# Tuning a minibinder against a BrnT family toxin

The target is a bacterial BrnT family toxin.

Target sequence: MDVYFVLNGVTFVWNEEKAWINPSNHDGVTFQQATEAFFDPFLVVVDASRNDEQRDAVIGLDRRWNLLYVVYIERENDIIRIISARKATRKEREYYES

Starting binder sequence: DKYAMAFKLLKMAAKRVDGKAVSLVEEQARVVAANEDKVEEALEILLSNLEELAEEYAGDPEKSRNVQEVIDLAKQYAEIARERLARQ

A model of the two together, with the target as the first chain:
Amino acid sequence: MDVYFVLNGVTFVWNEEKAWINPSNHDGVTFQQATEAFFDPFLVVVDASRNDEQRDAVIGLDRRWNLLYVVYIERENDIIRIISARKATRKEREYYES
Amino acid sequence: DKYAMAFKLLKMAAKRVDGKAVSLVEEQARVVAANEDKVEEALEILLSNLEELAEEYAGDPEKSRNVQEVIDLAKQYAEIARERLARQ
């Protein structure tokens, strides 16, 4: 079941079950928290494609200054689907800061 | 363009208002794409124009609410950009 969430006038969507499981798999990171990373004006977009699915990821700070790695796809009508979210690795932080 | 996502998101939010709001965002997005050093000035100009638009839409609760969201987002971007650029 898809959940729609609006933050700062931008529409995000995600699968409810994946959102519910994500914190237990990723150190408490929620999809609501992950939406905040999109509003870091210094975020970096990287390729996160897997197999035959084209995906991107943002590396960006949430409102509490945690650096997140958020896998997403852009859907028609300017909707952002969140696939997964976790804290950035040390190498990803170095890339973000470079 | 390091601010491309920020202006993409501003444009998405502006689409919830109308085409005039979108045009205001696109104008400043082009300025910043051409010269990233102008991001603070561009956001201030955008905010000024959006504040005028908000006054125009005061009689329309939905448009008034949606334009305020774009204003708030632009303010967030302006604050973050100012702080991070000042540290560099």

All structures and binding changes here are computed, reflecting a model's view of each variant's interface rather than any measurement.

## 1. M12L

Of the starting design and the M12L variant, the better predicted binder is the starting design, by a wide margin. M12, in the binder's first helix, rests against target V10 and D78. With leucine there, the binder cannot be placed reliably on the target. Both side chains are hydrophobic, so shape may be the issue: methionine is long and flexible, while leucine is shorter and branched. M12 stays.

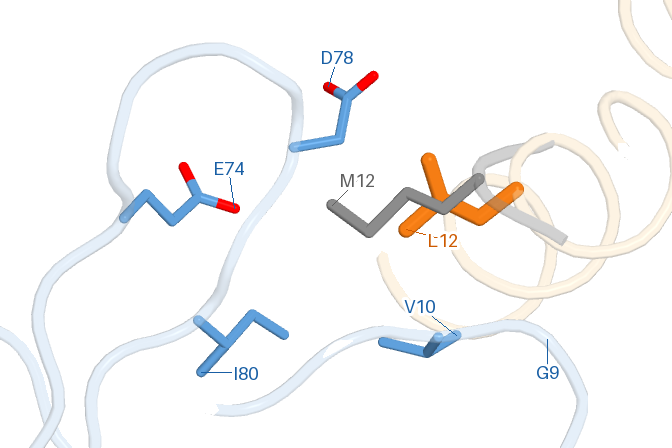
M12L near target G9, V10, E74, D78 and I80, with the old side chain in gray, the new one in orange and target residues in blue. The close-ups each come from a single predicted structure, whose polar contacts are dashed; the text counts only contacts that most of the models share.

## 2. E69T

The E69T variant's affinity is estimated to be higher than that of the starting design. In binder helix 4, E69 only grazes target G9, whereas threonine settles against target N8. Binder R16 also gains hydrogen bonds to target T11 and the backbone of G9. A small, uncharged side chain may fit this target loop better and leave the arginine freer to engage it. This variant becomes the best design so far.

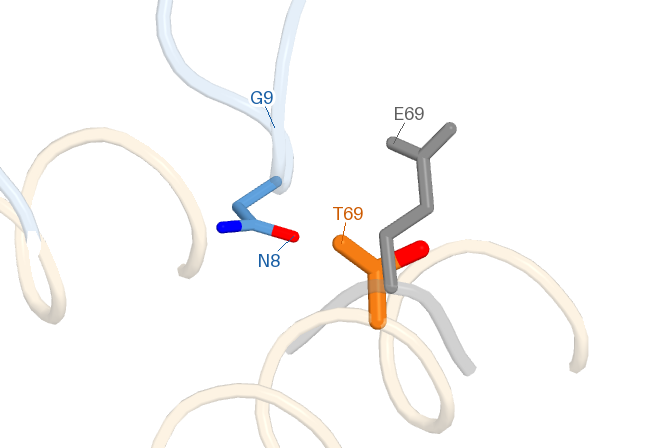
E69T beside target N8 and G9.

## 3. E27K

With E27K, predicted affinity is roughly maintained. Position 27 lies in binder helix 2, where neither glutamate nor lysine makes lasting contact with the target, which may be why reversing the charge matters so little. The replacement is not carried forward.

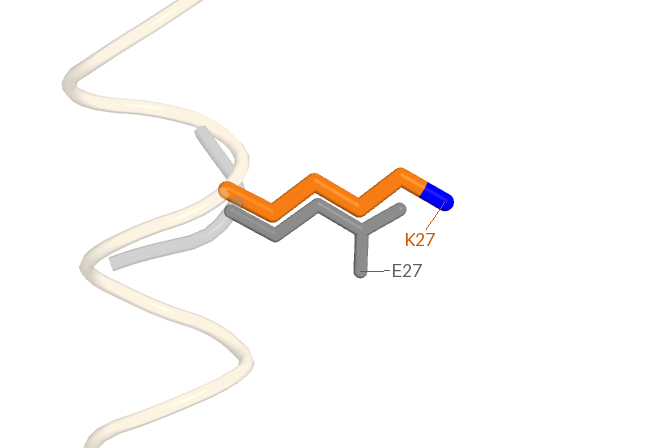
E27K, with no target residue close enough to be drawn.

## 4. R16V

The R16V variant's modelled engagement with the target fades sharply. From binder helix 1, R16 lies against target G9 and hydrogen bonds to its backbone and to target T11. The valine variant has no dependable bound arrangement. Valine's short side chain cannot donate a hydrogen bond, so the binder probably loses a polar anchor. R16 is retained.

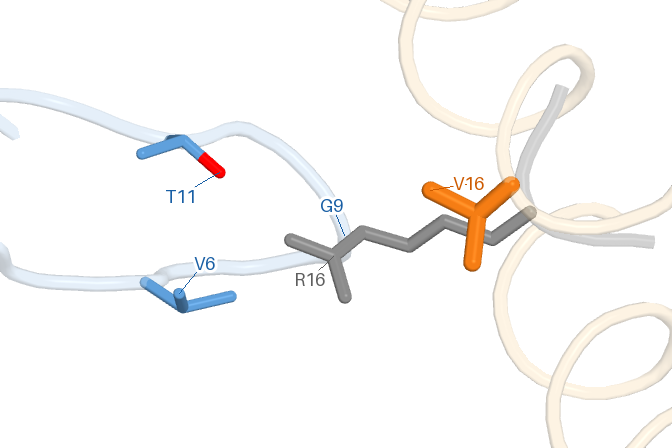
R16V with target V6, G9 and T11.

## 5. L9F

For the L9F variant, computed affinity declines steeply. L9, in binder helix 1, sits in a hydrophobic patch formed by target V10, F38 and F39. Phenylalanine keeps both aromatic partners but trades V10 for the target's I80.

Its neighbors change too: binder M5 moves from target Y72 to V45, while binder K8 and K15 lose their packing against target E74 and D78, respectively. The larger ring seems to unsettle the helix, despite matching the patch's oily character. Leucine stays.

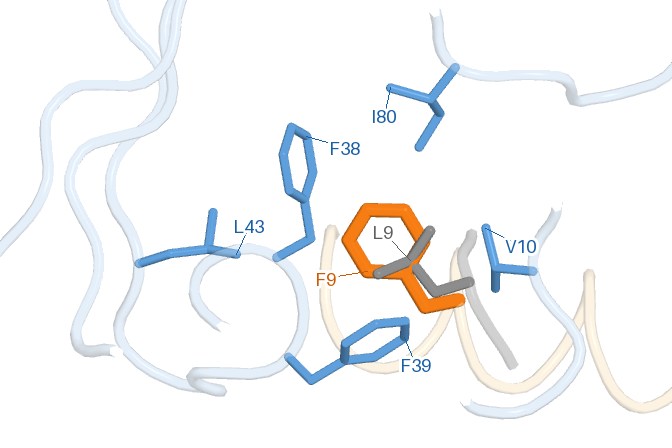
L9F among target V10, F38, F39, L43 and I80.

## 6. R84K

Between the best design so far and the R84K variant, the former is expected to bind better. R84, in binder helix 4, forms a salt bridge with target D40, leans on target F42 and Y96, and hydrogen bonds to Y96. Lysine keeps only the F42 contact, and binder K15 also loses its packing against target D78. Positive charge alone appears insufficient, perhaps because lysine lacks the reach and multiple hydrogen-bonding nitrogens of arginine. The variant is set aside.

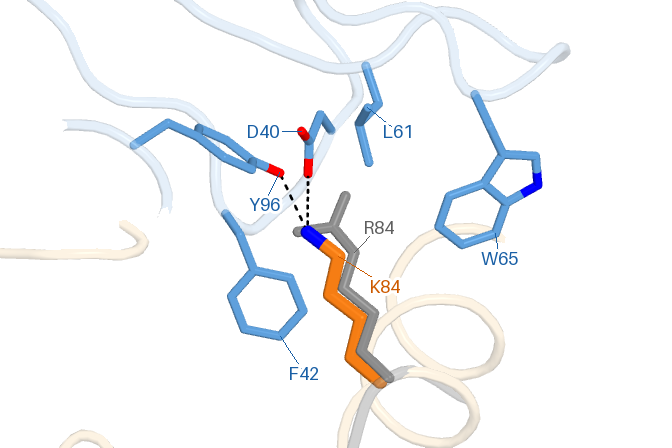
R84K near target D40, F42 and Y96.

## 7. Y77F

The Y77F variant's affinity is estimated to be far lower than that of the best design so far. In binder helix 4, either ring lies against target F39 and P41, so the contacts do not explain the drop. The only chemical difference is tyrosine's hydroxyl, which appears to matter although no target hydrogen bond is identified for it. Y77 is kept.

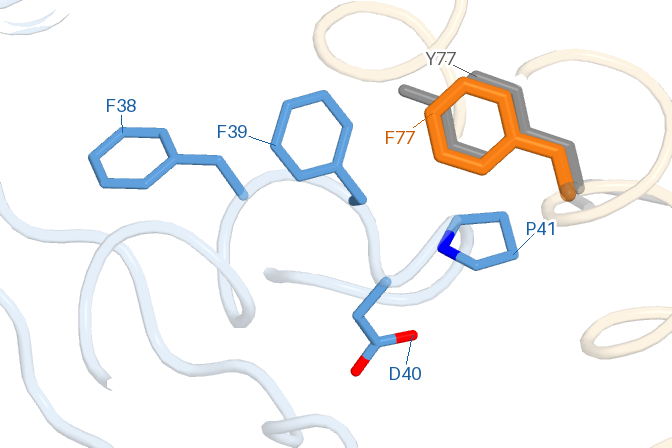
Y77F beside target F38, F39, D40 and P41.

## 8. R84V

With R84V, predicted affinity decreases. Valine still touches target F42 from helix 4, but gives up the salt bridge to target D40 and both the packing and the hydrogen bond with target Y96. A short nonpolar side chain apparently does only part of arginine's job, and the replacement is dropped.

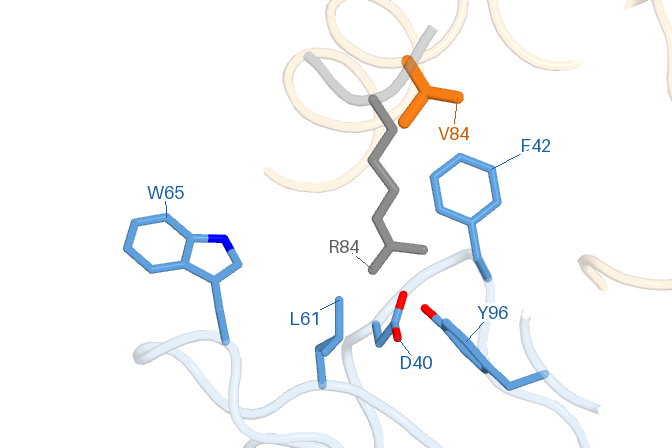
R84V with target D40, F42 and Y96.

## 9. R84M

The R84M variant's engagement with the target is predicted to fade. Methionine is longer and more flexible than valine, yet it too contacts only target F42, losing D40 and Y96. Together with the lysine and valine results, this suggests that the position benefits from arginine's guanidinium tip, beyond length or charge alone. Arginine remains.

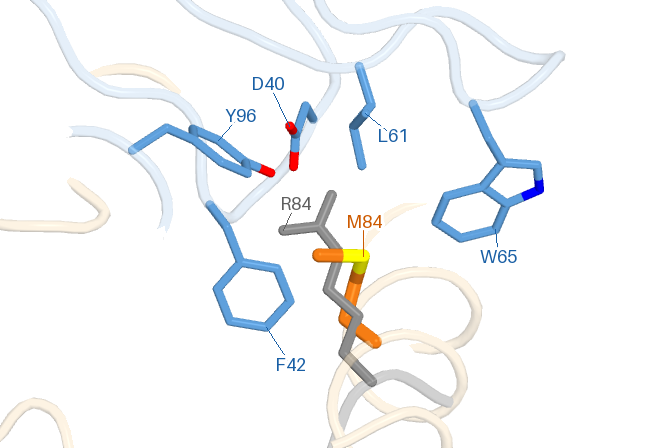
R84M near target D40, F42, L61, W65 and Y96.

## 10. I80W

For the I80W variant, computed affinity holds about steady. The binder's I80, in helix 4, covers target P41 and F42. Tryptophan keeps P41, leaves F42 and spreads onto target F39, D40 and L61, while binder K8 loses its packing against target E74. Gains and losses may cancel: a wider footprint need not make a better interface. The design keeps isoleucine.

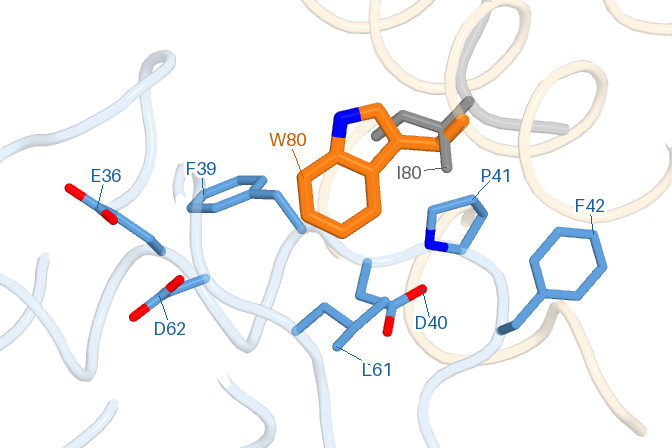
Binder I80W with target F39, D40, P41, F42 and L61.

## 11. Y77W

Of the Y77W variant and the best design so far, the latter is by far the better predicted binder. Tyrosine spans target F39 and P41, but tryptophan holds only P41. Binder M5 and R16 pick up contacts with target V45 and V6, respectively, while binder R84 loses its hydrogen bond to target Y96. The bulkier ring may shift how the binder sits, and like phenylalanine it lacks tyrosine's hydroxyl. Y77 stays.

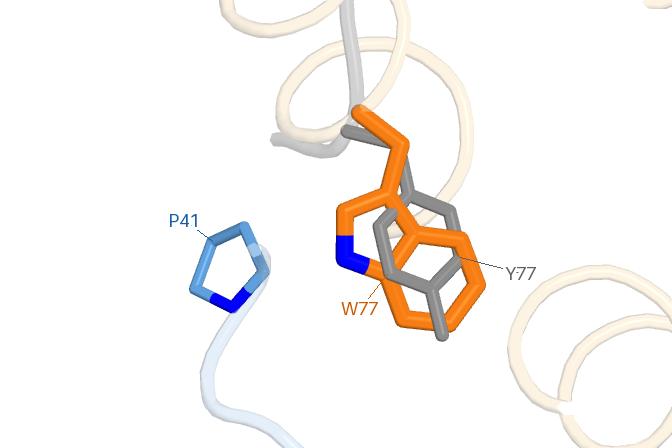
Y77W beside target P41, with the old binder laid onto the new pose.

## 12. E55K

The E55K variant's affinity is estimated to be much higher than that of the best design so far. Neither residue at this position in binder helix 3 makes sustained contact with the target, and the one change elsewhere is that binder M5 loses target Y72. The contacts therefore do not explain the gain. Reversing the charge might affect the binder's own fold or its long-range electrostatics, but that is conjecture. E55K is carried forward with E69T.

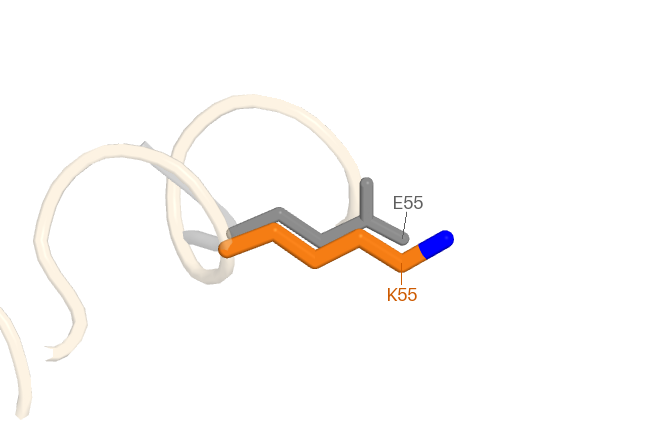
E55K, with no target residue near enough to show.

## 13. L9E

With L9E, predicted affinity decreases greatly. Leucine nestles against target V10, F38 and F39, whereas the glutamate variant yields no trustworthy placement on the target. Burying a carboxylate among nonpolar groups strips away its water without supplying a counter-charge, which is a likely reason for the loss. L9 is retained.

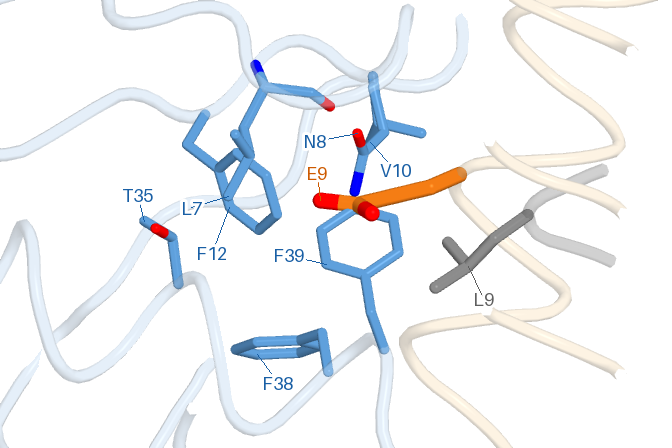
L9E laid onto the earlier design's pose, near target V10, F38 and F39.

## 14. R84V

When R84V is made in the design that now carries K55, modelled engagement again fades. Here arginine touches target F42 and hydrogen bonds to target Y96, without the earlier salt bridge to D40. Valine keeps only F42, and binder Y3 loses its own contact with that ring. Arginine's advantage thus seems to extend beyond the salt bridge, possibly through the Y96 bond. R84 stays.

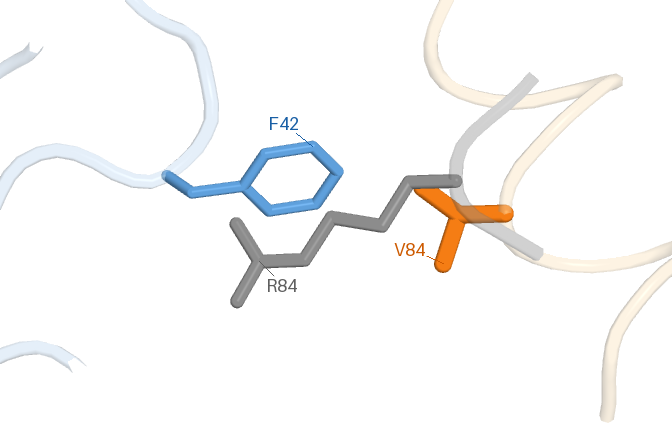
R84V beside target F42, with the old binder laid onto the new pose.

## 15. A81V

For the A81V variant, computed affinity improves markedly. Alanine, in binder helix 4, scarcely reaches target F42. Valine's two extra methyl groups bring it against both P41 and F42, probably filling spare room beside this nonpolar stretch of target loop. No other contacts are lost to make space. A81V joins E69T and E55K in the best design so far.

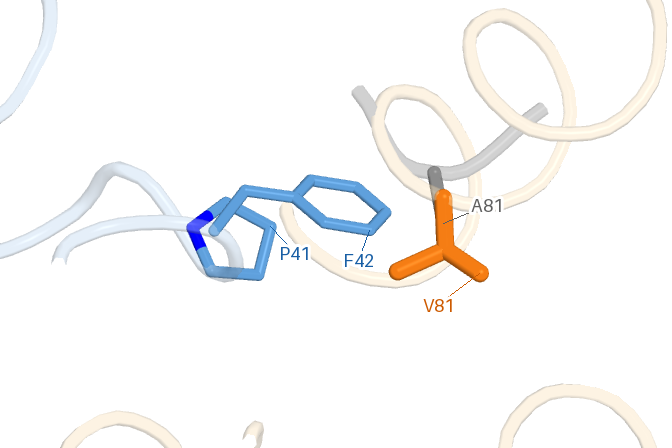
A81V next to target P41 and F42.

## 16. R16H

Of the best design so far and the R16H variant, neither is predicted to be the clearly better binder. Arginine now rests on target V6 and G9 and hydrogen bonds to target T11 and the G9 backbone. Histidine retains just the backbone bond. Since valine, which cannot make that bond, fares poorly in an earlier design, a donor for G9 may be the main requirement. R16H is not adopted.

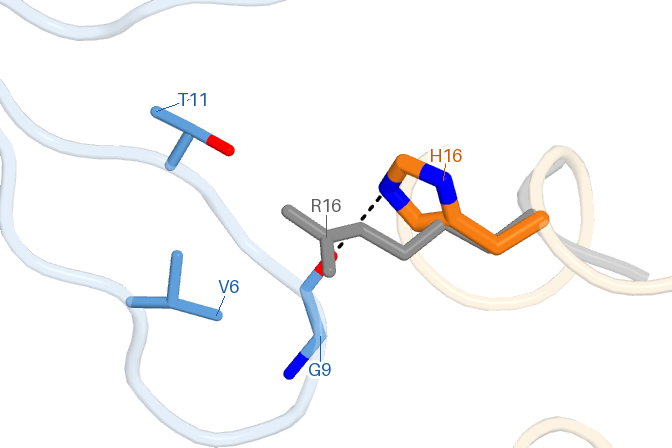
R16H with target V6, G9 and T11.

## 17. R82K

The R82K variant's expected affinity is essentially maintained. Although position 82 adjoins binder V81 in helix 4, neither arginine nor lysine engages the target consistently. Successive residues in a helix point about 100 degrees apart, so immediate neighbors can have very different roles. The design keeps R82.

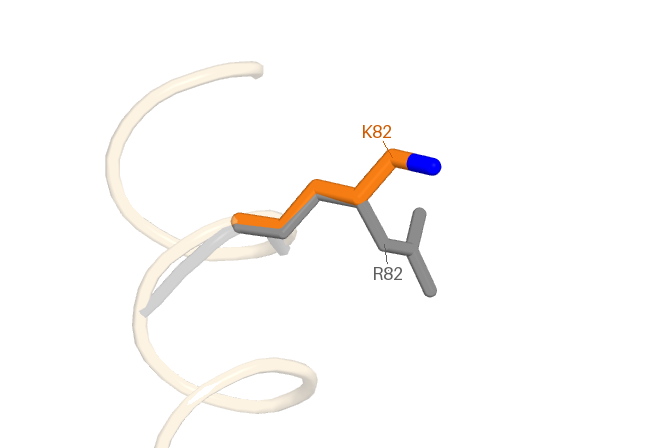
R82K, with no target residue within drawing range.

## 18. L9H

For the L9H variant, modelled affinity is largely unchanged. Histidine gives up leucine's contact with target V10 but stays against target F38 and F39 and adds a hydrogen bond to the F38 backbone. Binder M5 also gains target V45.

Histidine is smaller than phenylalanine and, unlike glutamate, usually neutral, and its new bond may offset the cost of burying a polar ring. The comparison is imperfect, because those two replacements are made in earlier designs. Leucine stays.

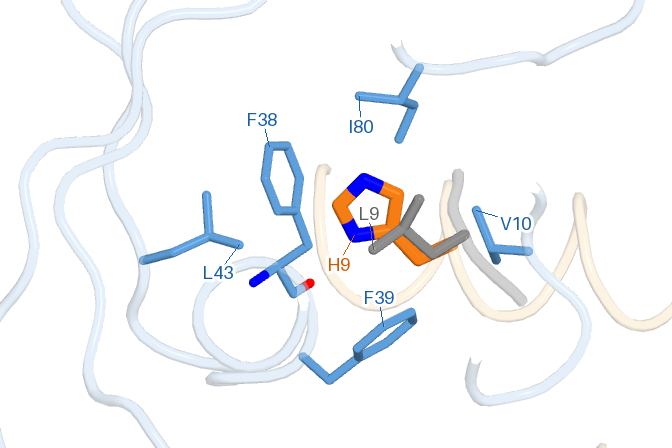
L9H among target V10, F38, F39, L43 and I80.

## 19. K2W

The K2W variant's engagement with the target is predicted to weaken sharply. Position 2 lies in the loop at the binder's N-terminus, and both lysine and tryptophan touch target F42. The contacts leave the decline unexplained, though the lost charge or added bulk could contribute. K2 is kept.

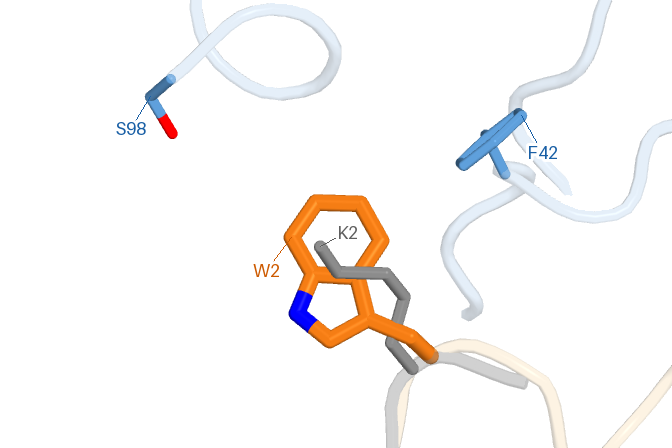
K2W near target F42 and S98.

## What the predictions favor for this target

The best design overall carries E55K, E69T and A81V, and is predicted to bind far better than the starting design, with a confidently modelled interface.

Final binder sequence: DKYAMAFKLLKMAAKRVDGKAVSLVEEQARVVAANEDKVEEALEILLSNLEELAKEYAGDPEKSRNVQTVIDLAKQYAEIVRERLARQ

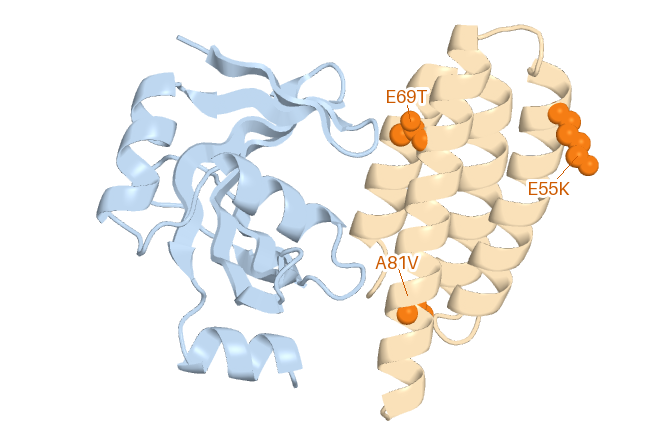
The final complex, with the target in pale blue, the binder in pale orange and side chains that differ from the start as orange spheres.

The predictions favor a binder that covers the target's nonpolar V10, F38, F39, P41 and F42 with closely fitting side chains from helices 1 and 4. In binder helix 1, that means methionine at 12 and leucine at 9, where histidine is also tolerated. In helix 4, it means tyrosine at 77, valine rather than alanine at 81, and a hydrophobic residue at 80, where isoleucine and tryptophan fare alike. Binder Y3, M5 and L73 extend the packing, though no variant tests them.

Around this patch, the favored binder has a hydrogen bond donor at 16 for the target's G9 backbone, a small neutral threonine at 69 beside target N8, and arginine at 84 reaching target Y96. Binder K8 and K15, also untested, form salt bridges with target E74 and D78. Lysine is favored at binder positions 2 and 55 for reasons the contacts do not reveal.

The predictions argue against phenylalanine or a negative charge at 9, valine at 16, tryptophan at 2 or 77, and nonpolar residues at 84. They also warn against trusting chemical resemblance: M12L, Y77F and R84K all look conservative, yet each lowers predicted affinity.